# Mutating a nanobody against an RCK C-terminal domain

A lysine at the start of a β-strand stood out at this site, offering the binder a positive charge, a long hydrocarbon stem and an accessible backbone. It belonged to the target, an RCK C-terminal domain-containing protein from a Clostridiales bacterium. Every structure and binding outcome described here was computed, not measured.

Target sequence: MKNNKKAEEESESSGKIIIEVPVCADSQIDNKMLKDIKLPENCLVVSIKRGNKEIIPRGNVLIKSGDILILLVNEKEEALMKERLLNMTGKPII

Starting nanobody (VHH): QVKLQQSGGGLVQPGGSLRLSCAASESLSSIDAMGWYRQAPGNQRELVATITSSGSTNYADSVKGRFTISRDNAKNTVYLQMNNLEPGDTAVYYCNLLVMVDRRDADAYWGQGTQVTVSS

In silico complex, binder last:
């Protein structure tokens, strides 16, 4: 079927997926503007969930703990990208 | 450069259904993510649903289970099926397409908007 062929084409080419990453207090990105955060390459914030709101991710938006970042990433890089992002957003122990 | 033509929308009673369409002037195969946003009077625009080039989807919590995003690559069209509509779904709905550029940015293309009104 054509839908199956398109899914196969996406597997052969670099397909994109959505991942969700929560922002923890006192993480590297807490209280920073989106434009000032050094995200990994090939990683784009498409939305920020803050409480019941969906925020358009403009460069001057201040990231806050409790936010959930909705990110577009390469499917084949999902595990690596999650690891990198969790290091940036992870909850500080102390 | 990419032009988007929206269609659908209108007035519907609570519990009703509508299907929004967004046709692109270029192939969807080069598009990384497609989405629907909405803006009610006095509110900020918010993401409603997105679908990626791999078919991955994300929905706002307020529409999960009621709305479905889909695409037809042969027609270069993305759809939003809206079921069990509520007065709180009243808004102007915008489609957009995202093409990632290097690093942390994207080219974004927006449709013209269409009004959805849910009212008895």
């Amino acid at each position: 079927m054509k839908n199956n062929k398109k899914a196969e084409e996406e597997s052969e080419s670099s397909g994109k997926i959505i991942i969700e990453v929560p922002v923890c207090a006192d993480s590297q990105i807490d209280n920073k503007m989106l434009k000032d955060i050094k995200l990994p390459e090939n990683c784009l914030v498409v939305s920020i969930k803050r409480g019941n709101k969906e925020i358009i991710p403009r460069g001057n938006v201040l990231i806050k703990s409790g936010d959930i970042l909705i990110l577009l990433v390469n499917e084949k890089e999902e595990a690596l990208m999650k690891e990198r992002l969790l290091n940036m957003t992870g909850k500080p122990i102390i | 450069q990419v032009k988007l033509q929206q269609s659908g929308g209108g007035l519907v009673q609570p519990g009703g259904s509508l299907r929004l369409s967004c046709a692109a002037s270029e192939s969807l195969s080069s598009i990384d993510a497609m989405g629907w946003y909405r803006q009610a009077p006095g509110n900020q625009r918010e993401l409603v649903a997105t679908i990626t080039s791999s078919g991955s989807t994300n929905y706002a919590d307020s529409v999960k289970g009621r709305f479905t995003i889909s695409r037809d690559n042969a027609k270069n069209t993305v759809y939003l099926q809206m079921n069990n509509l509520e007065p709180g779904d009243t808004a102007v709905y915008y489609c957009n397409l995202l093409v990632m550029v290097d690093r942390r940015d994207a080219d974004a293309y927006w449709g013209q908007g269409t009004q959805v009104t849910v009212s008895s």

Numbering runs sequentially along each chain, not by an antibody scheme. In the starting model that lysine, target K16, formed a salt bridge with binder D32. CDR2 lay along target K16 to I18, while M100 in CDR3 rested against a patch including target L44 and L72. This design was the first lead, and each mutant was built from the current lead and compared with it.

## 1. T52Y+R104L

T52Y+R104L was flagged for lower predicted affinity. In CDR2, T52 had hydrogen-bonded to the target K16 backbone and nestled against K16, I17, I18 and L72. In CDR3, R104 had only grazed target K35, I37, C43 and L44. The mutant could not be placed reliably, so its contacts were unknown and neither mutation could be blamed from this pair alone. The lead was unchanged.

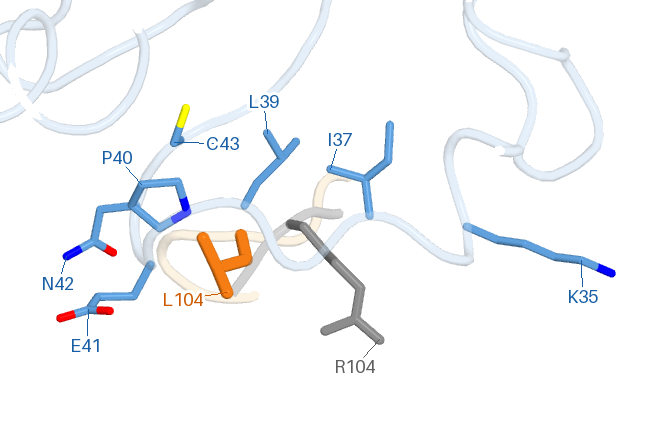
R104L overlaid on the earlier pose, with the old side chain in gray, the new one in orange and target residues including K35, I37 and C43 in blue. Here and below, any dashes link polar atoms that lie close in one sampled model; the text goes by what most predictions agree on, which may be fewer bonds.

## 2. A33I+R103Y

With A33I+R103Y engineered in, the binder was predicted to be a far looser partner. A33 in CDR1 had touched target L72, and R103 in CDR3 had made a main-chain hydrogen bond with the target N42 backbone. No dependable pose emerged. Isoleucine may have crowded a space suited to a methyl group, or tyrosine may have disturbed the loop. Both were discarded.

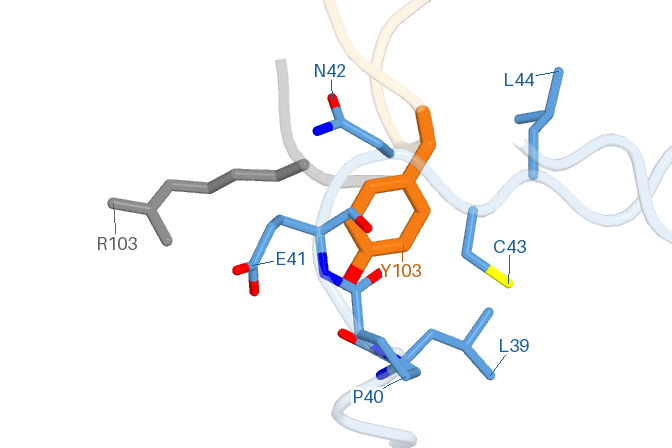
R103Y overlaid on the earlier pose, beside target L39 through L44.

## 3. S53Q+N58I

The CDR2 mutant S53Q+N58I was classified as strongly affinity-reducing in the prediction. S53 had hydrogen-bonded to the target K16 backbone, while N58 had leaned on target I18 and bonded to E20. Isoleucine cannot make that side-chain bond, and glutamine holds its polar group farther out than serine. Either could have mattered, but the mutant gave no trustworthy pose to check, and it was dropped.

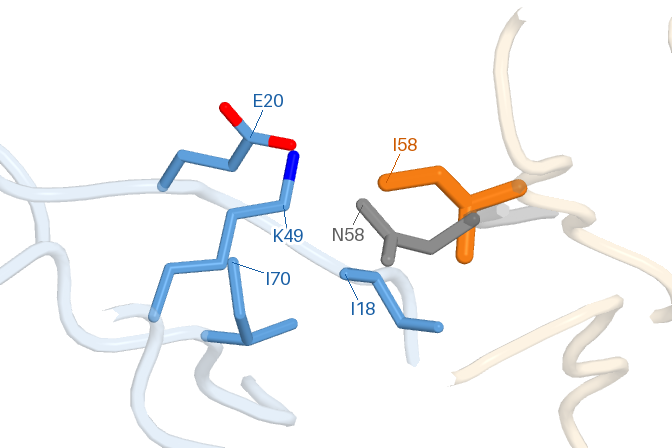
N58I among target I18, E20, K49 and I70.

## 4. L98I

L98I was logged as likely looser than the current lead, according to the model. L98 in CDR3 had only brushed target L44 and V46, yet its isomer left the binding pose uncertain. Such faint contacts did not explain the loss, though branching nearer the backbone may have altered the base of the loop. Leucine stayed.

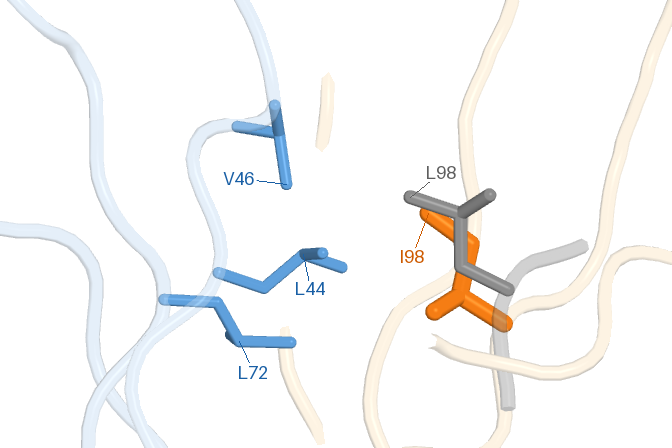
L98I near target L44, V46 and L72.

## 5. T52Y

T52Y alone seemed to hurt predicted binding. Threonine had fitted against target K16, I17, I18 and L72, whereas the tyrosine mutant had no reliable placement. The ring was probably too large for a position so close to the strand. This mutation could therefore account for the first mutant's decline without R104L, and it was not kept.

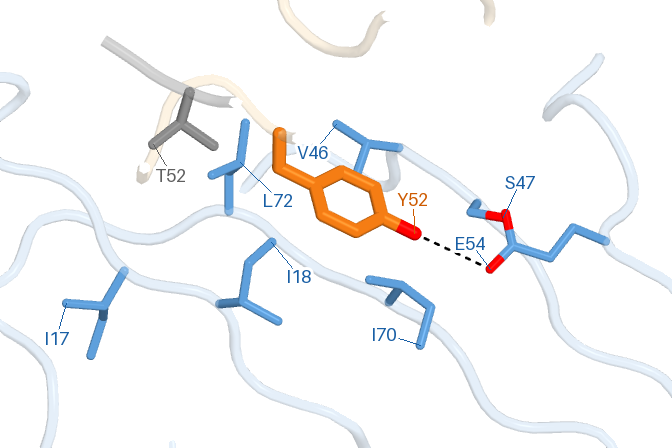
T52Y with target residues including I17, I18, I70 and L72.

## 6. R104S+D105N

For R104S+D105N, predicted affinity came back flat. Serine kept arginine's glancing contact with target C43 and L44 but no longer reached K35 or I37. Binder residue 105 skimmed target L44 before and after. Removing these opposite CDR3 charges together apparently mattered little, consistent with their marginal contacts, and the starting design remained the lead.

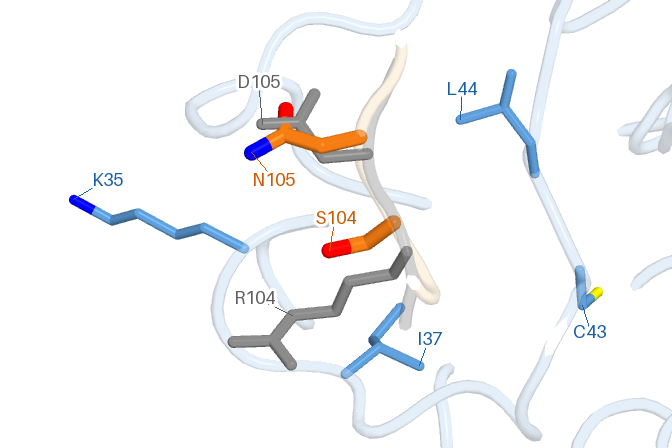
R104S+D105N beside target K35, I37, C43 and L44.

## 7. T52A+R103G

Introducing T52A+R103G gave the target a far tighter predicted partner. A52 still sat against target K16, I17 and I18, but gave up threonine's hydrogen bond and its contact with L72. G103 preserved the main-chain bond to target N42, and binder N58 gained a hydrogen bond to target K49.

A smaller residue may have let CDR2 settle more comfortably, and glycine may have eased a turn in CDR3. The two effects were not separated. This mutant became the current lead.

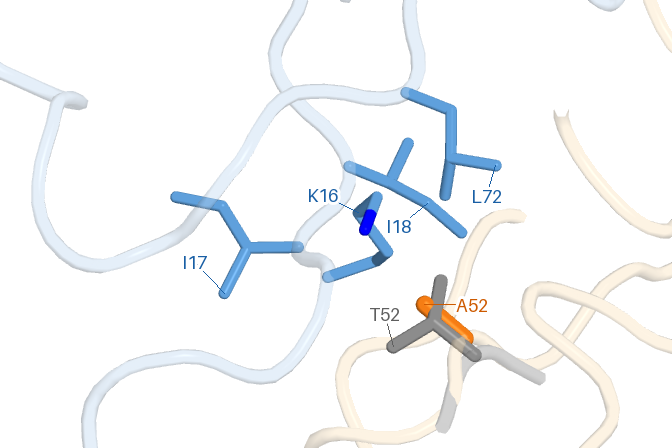
T52A against target K16, I17, I18 and L72.

## 8. R104N

R104N was classed as affinity-enhancing by the computation. In the current lead, R104 had come to rest on target L39 and bonded to its backbone. Asparagine kept the L39 contact but hydrogen-bonded to the backbone of target P40 and C43 instead. A short amide, able to both donate and accept, plausibly matched this loop better than a long, flexible arginine. R104N was carried forward.

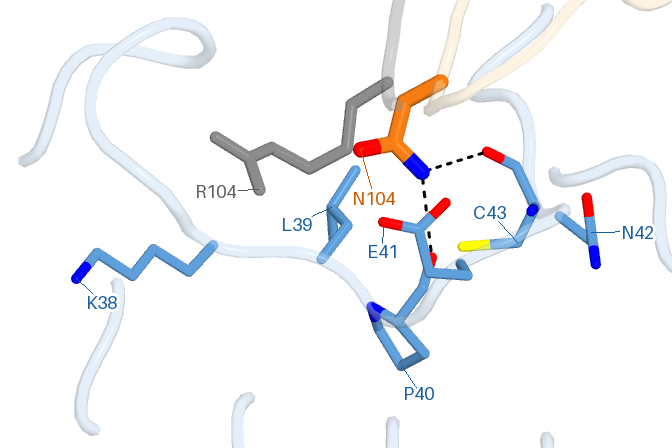
R104N beside target K38 through C43.

## 9. S29Y+A52S

S29Y+A52S was modelled as likely on par with the current lead. Position 29 in CDR1 made no persistent contact as either residue. S52 retained alanine's contacts with target K16, I17 and I18 and added a hydrogen bond to the K16 backbone, while binder N58 lost its contact with target I18. Serine appeared to fit, but the added bond came with no net gain. Neither mutation was adopted.

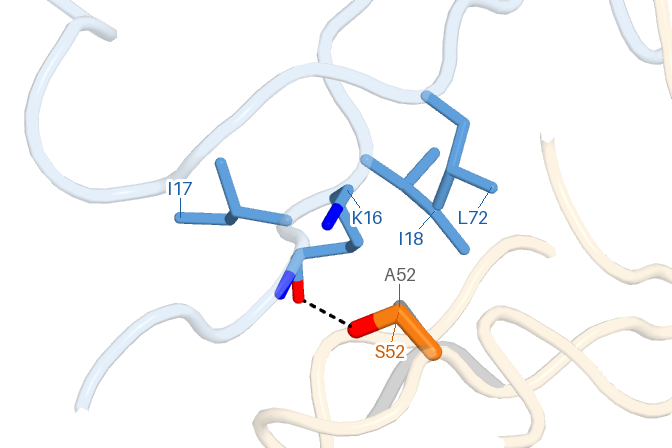
A52S with target K16, I17, I18 and L72.

## 10. A52T+N104G

A52T+N104G appeared to hurt predicted binding badly. Threonine recovered its bond to the target K16 backbone and its L72 contact, and binder S54 gained contact with target G15. Glycine, however, lost asparagine's hold on target L39, P40 and C43, only skirting C43 and L44. Binder G103 lost its bond to target N42, and binder N58 let go of target K49 and I70.

Weaker CDR3 anchoring was a plausible cause, although threonine's bulk may also have shifted CDR2. The current lead was retained.

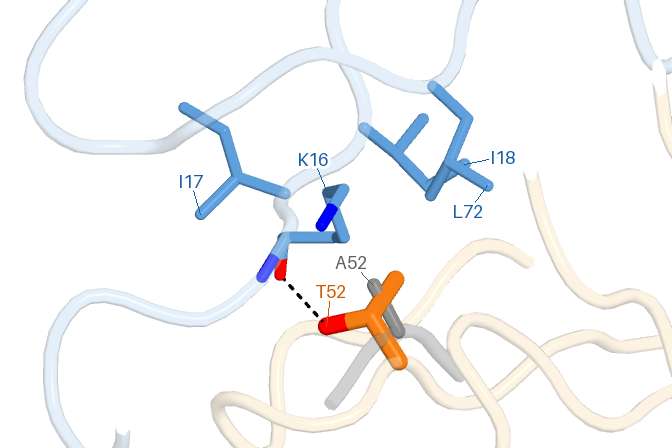
A52T beside target K16, I17, I18 and L72.

## 11. N58Y+D102P

N58Y+D102P was flagged for higher predicted affinity. N58 had touched target I18 and I70 and hydrogen-bonded to E20 and K49. Tyrosine spread across target I18, E20, E54 and I70 and bonded to E54 instead, while the binder Y59 backbone lost its bond to target K49.

A broad ring with a polar tip seemed to suit this partly hydrophobic, partly acidic surface. Position 102 had no lasting contact before or after, but proline could have helped by stiffening CDR3. Both mutations entered the current lead.

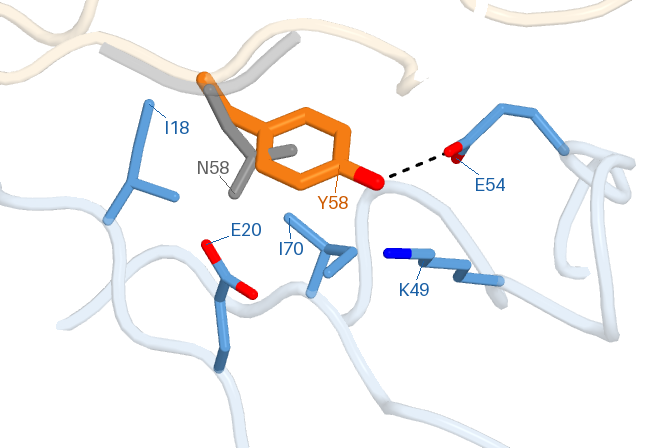
N58Y among target I18, E20, K49, E54 and I70.

## 12. S53N+L98M

Carrying S53N+L98M, the binder was expected to be an essentially unchanged partner. N53 kept the hydrogen bond to the target K16 backbone and added packing against that residue. M98 grazed target L44 and lost leucine's faint contact with V46. Unlike L98I earlier, methionine was tolerated in this pairing, perhaps because it does not branch near the backbone. The pair was not carried forward.

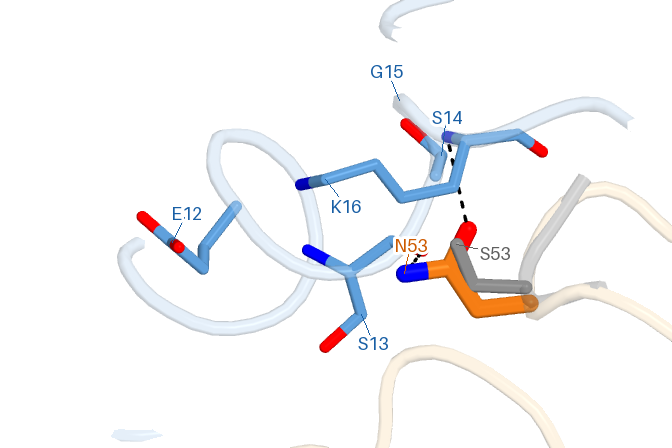
S53N near target E12 through K16.

## 13. S53G

S53G fell into the affinity-neutral class of predictions. Removing the serine side chain erased its hydrogen bond to the target K16 backbone, leaving only light contact with target S14 and K16. That bond was apparently dispensable, possibly because water could satisfy the same groups. The current lead kept S53.

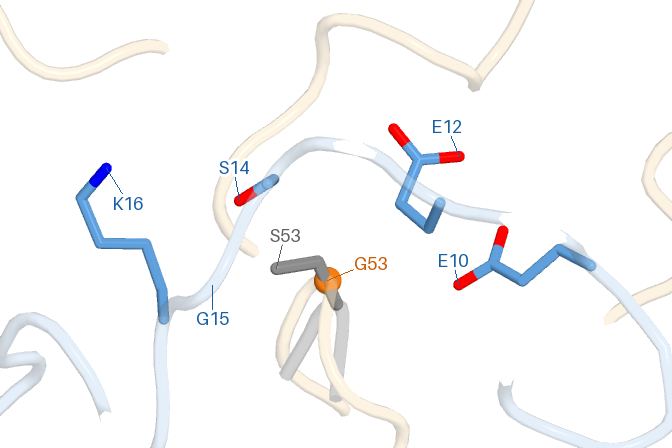
S53G near target E10, E12, S14, G15 and K16.

## 14. Y58I

Y58I was computed to be likely looser than the current lead. Isoleucine still met target I18, E20 and I70 but lost both the packing and the hydrogen bond with E54. The binder Y59 backbone regained its bond to target K49, which did not compensate. This single mutation suggested that tyrosine's reach and hydroxyl offered more than hydrophobic contact alone, and Y58 stayed.

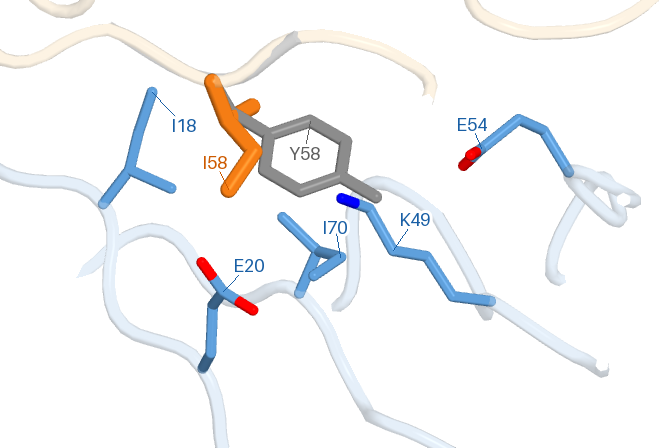
Y58I with target I18, E20, K49, E54 and I70.

## 15. S54N+G103D

S54N+G103D seemed to weaken modelled binding. In CDR2, N54 kept serine's bonds to the target K16 backbone, added packing with G15, K16, I17 and E75, and hydrogen-bonded to E75. Binder R45 and L98 also gained contacts with target I56 and V46, respectively. D103, however, disengaged, losing the main-chain bonds that glycine had made to target E41 and N42.

Aspartate may have been repelled by target E41 or may have disfavored the loop's shape, though it was not tested alone. Despite its new contacts, the mutant was set aside.

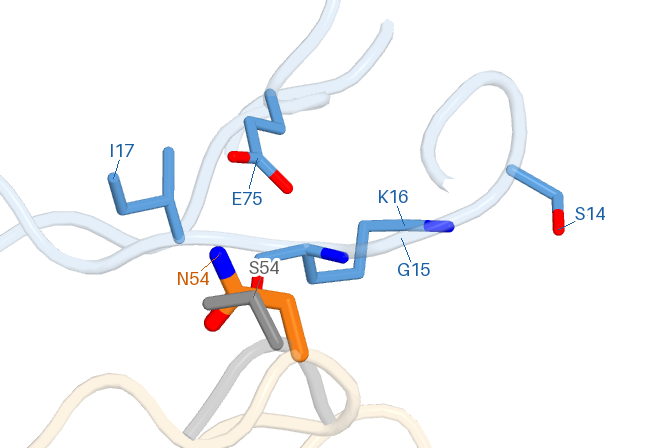
S54N beside target S14 through I17 and E75.

## 16. I51F+S56T

For the CDR2 mutant I51F+S56T, predicted affinity stayed level. Residue 51 only brushed target I18 in either form. T56, like serine, lay against target I17 and bonded to the I18 backbone. Binder S54 gained a hydrogen bond to target E75, while binder A52 lost contact with target K16. The strand interactions looked largely conserved, and the current lead stood.

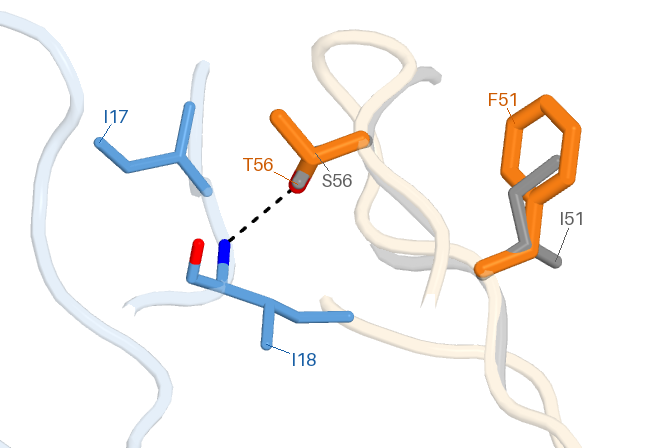
I51F+S56T next to target I17 and I18.

## The best design

The best design was mutant 11, which carried T52A+N58Y+D102P+R103G+N104 in place of the starting R104. It was predicted to bind far better than the starting nanobody, with a confidently modelled interface.

Final sequence: QVKLQQSGGGLVQPGGSLRLSCAASESLSSIDAMGWYRQAPGNQRELVATIASSGSTYYADSVKGRFTISRDNAKNTVYLQMNNLEPGDTAVYYCNLLVMVPGNDADAYWGQGTQVTVSS

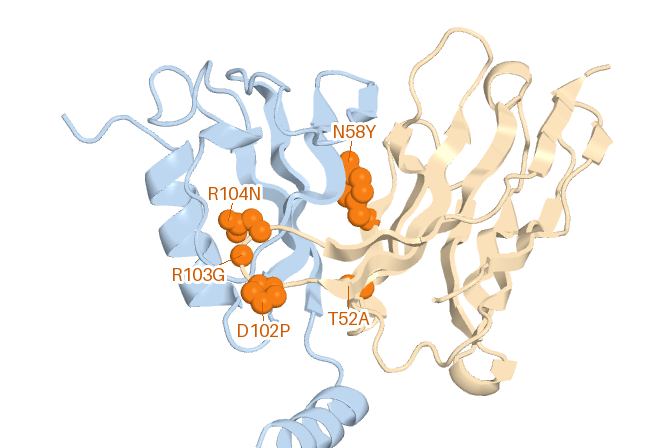
The whole final complex, with the target in pale blue, the binder in pale orange and side chains that differ from the start as orange spheres.

## What this target wants from a binder

Along the target's K16 to I18 strand, the predictions favored a small residue at binder position 52, alanine or serine, with positions 54 and 56 hydrogen-bonding to the target backbone. At binder position 58 they favored tyrosine, spanning target I18 and I70 and reaching E54. Against the target's L39 to C43 loop, they favored binder G103 and N104, with glycine bonding through its main chain and asparagine supplying a short polar side chain. Single mutations supported Y58 and N104, whereas A52, P102 and G103 arrived only in pairs.

Binder D32 and D61 formed salt bridges with target K16 and K49, and binder M100 covered target L44 and L72, in both the starting and final models, but none was varied. Binder position 53 tolerated glycine or asparagine.

The predictions argued against tyrosine at binder position 52 and isoleucine at 58 or 98. Less directly, from paired mutations, they cautioned against bulk at 33, tyrosine or aspartate at 103, and glycine at 104. Overall, they favored a close fit to the strand together with a hold on the loop, and added contacts elsewhere did not make up for losing that hold.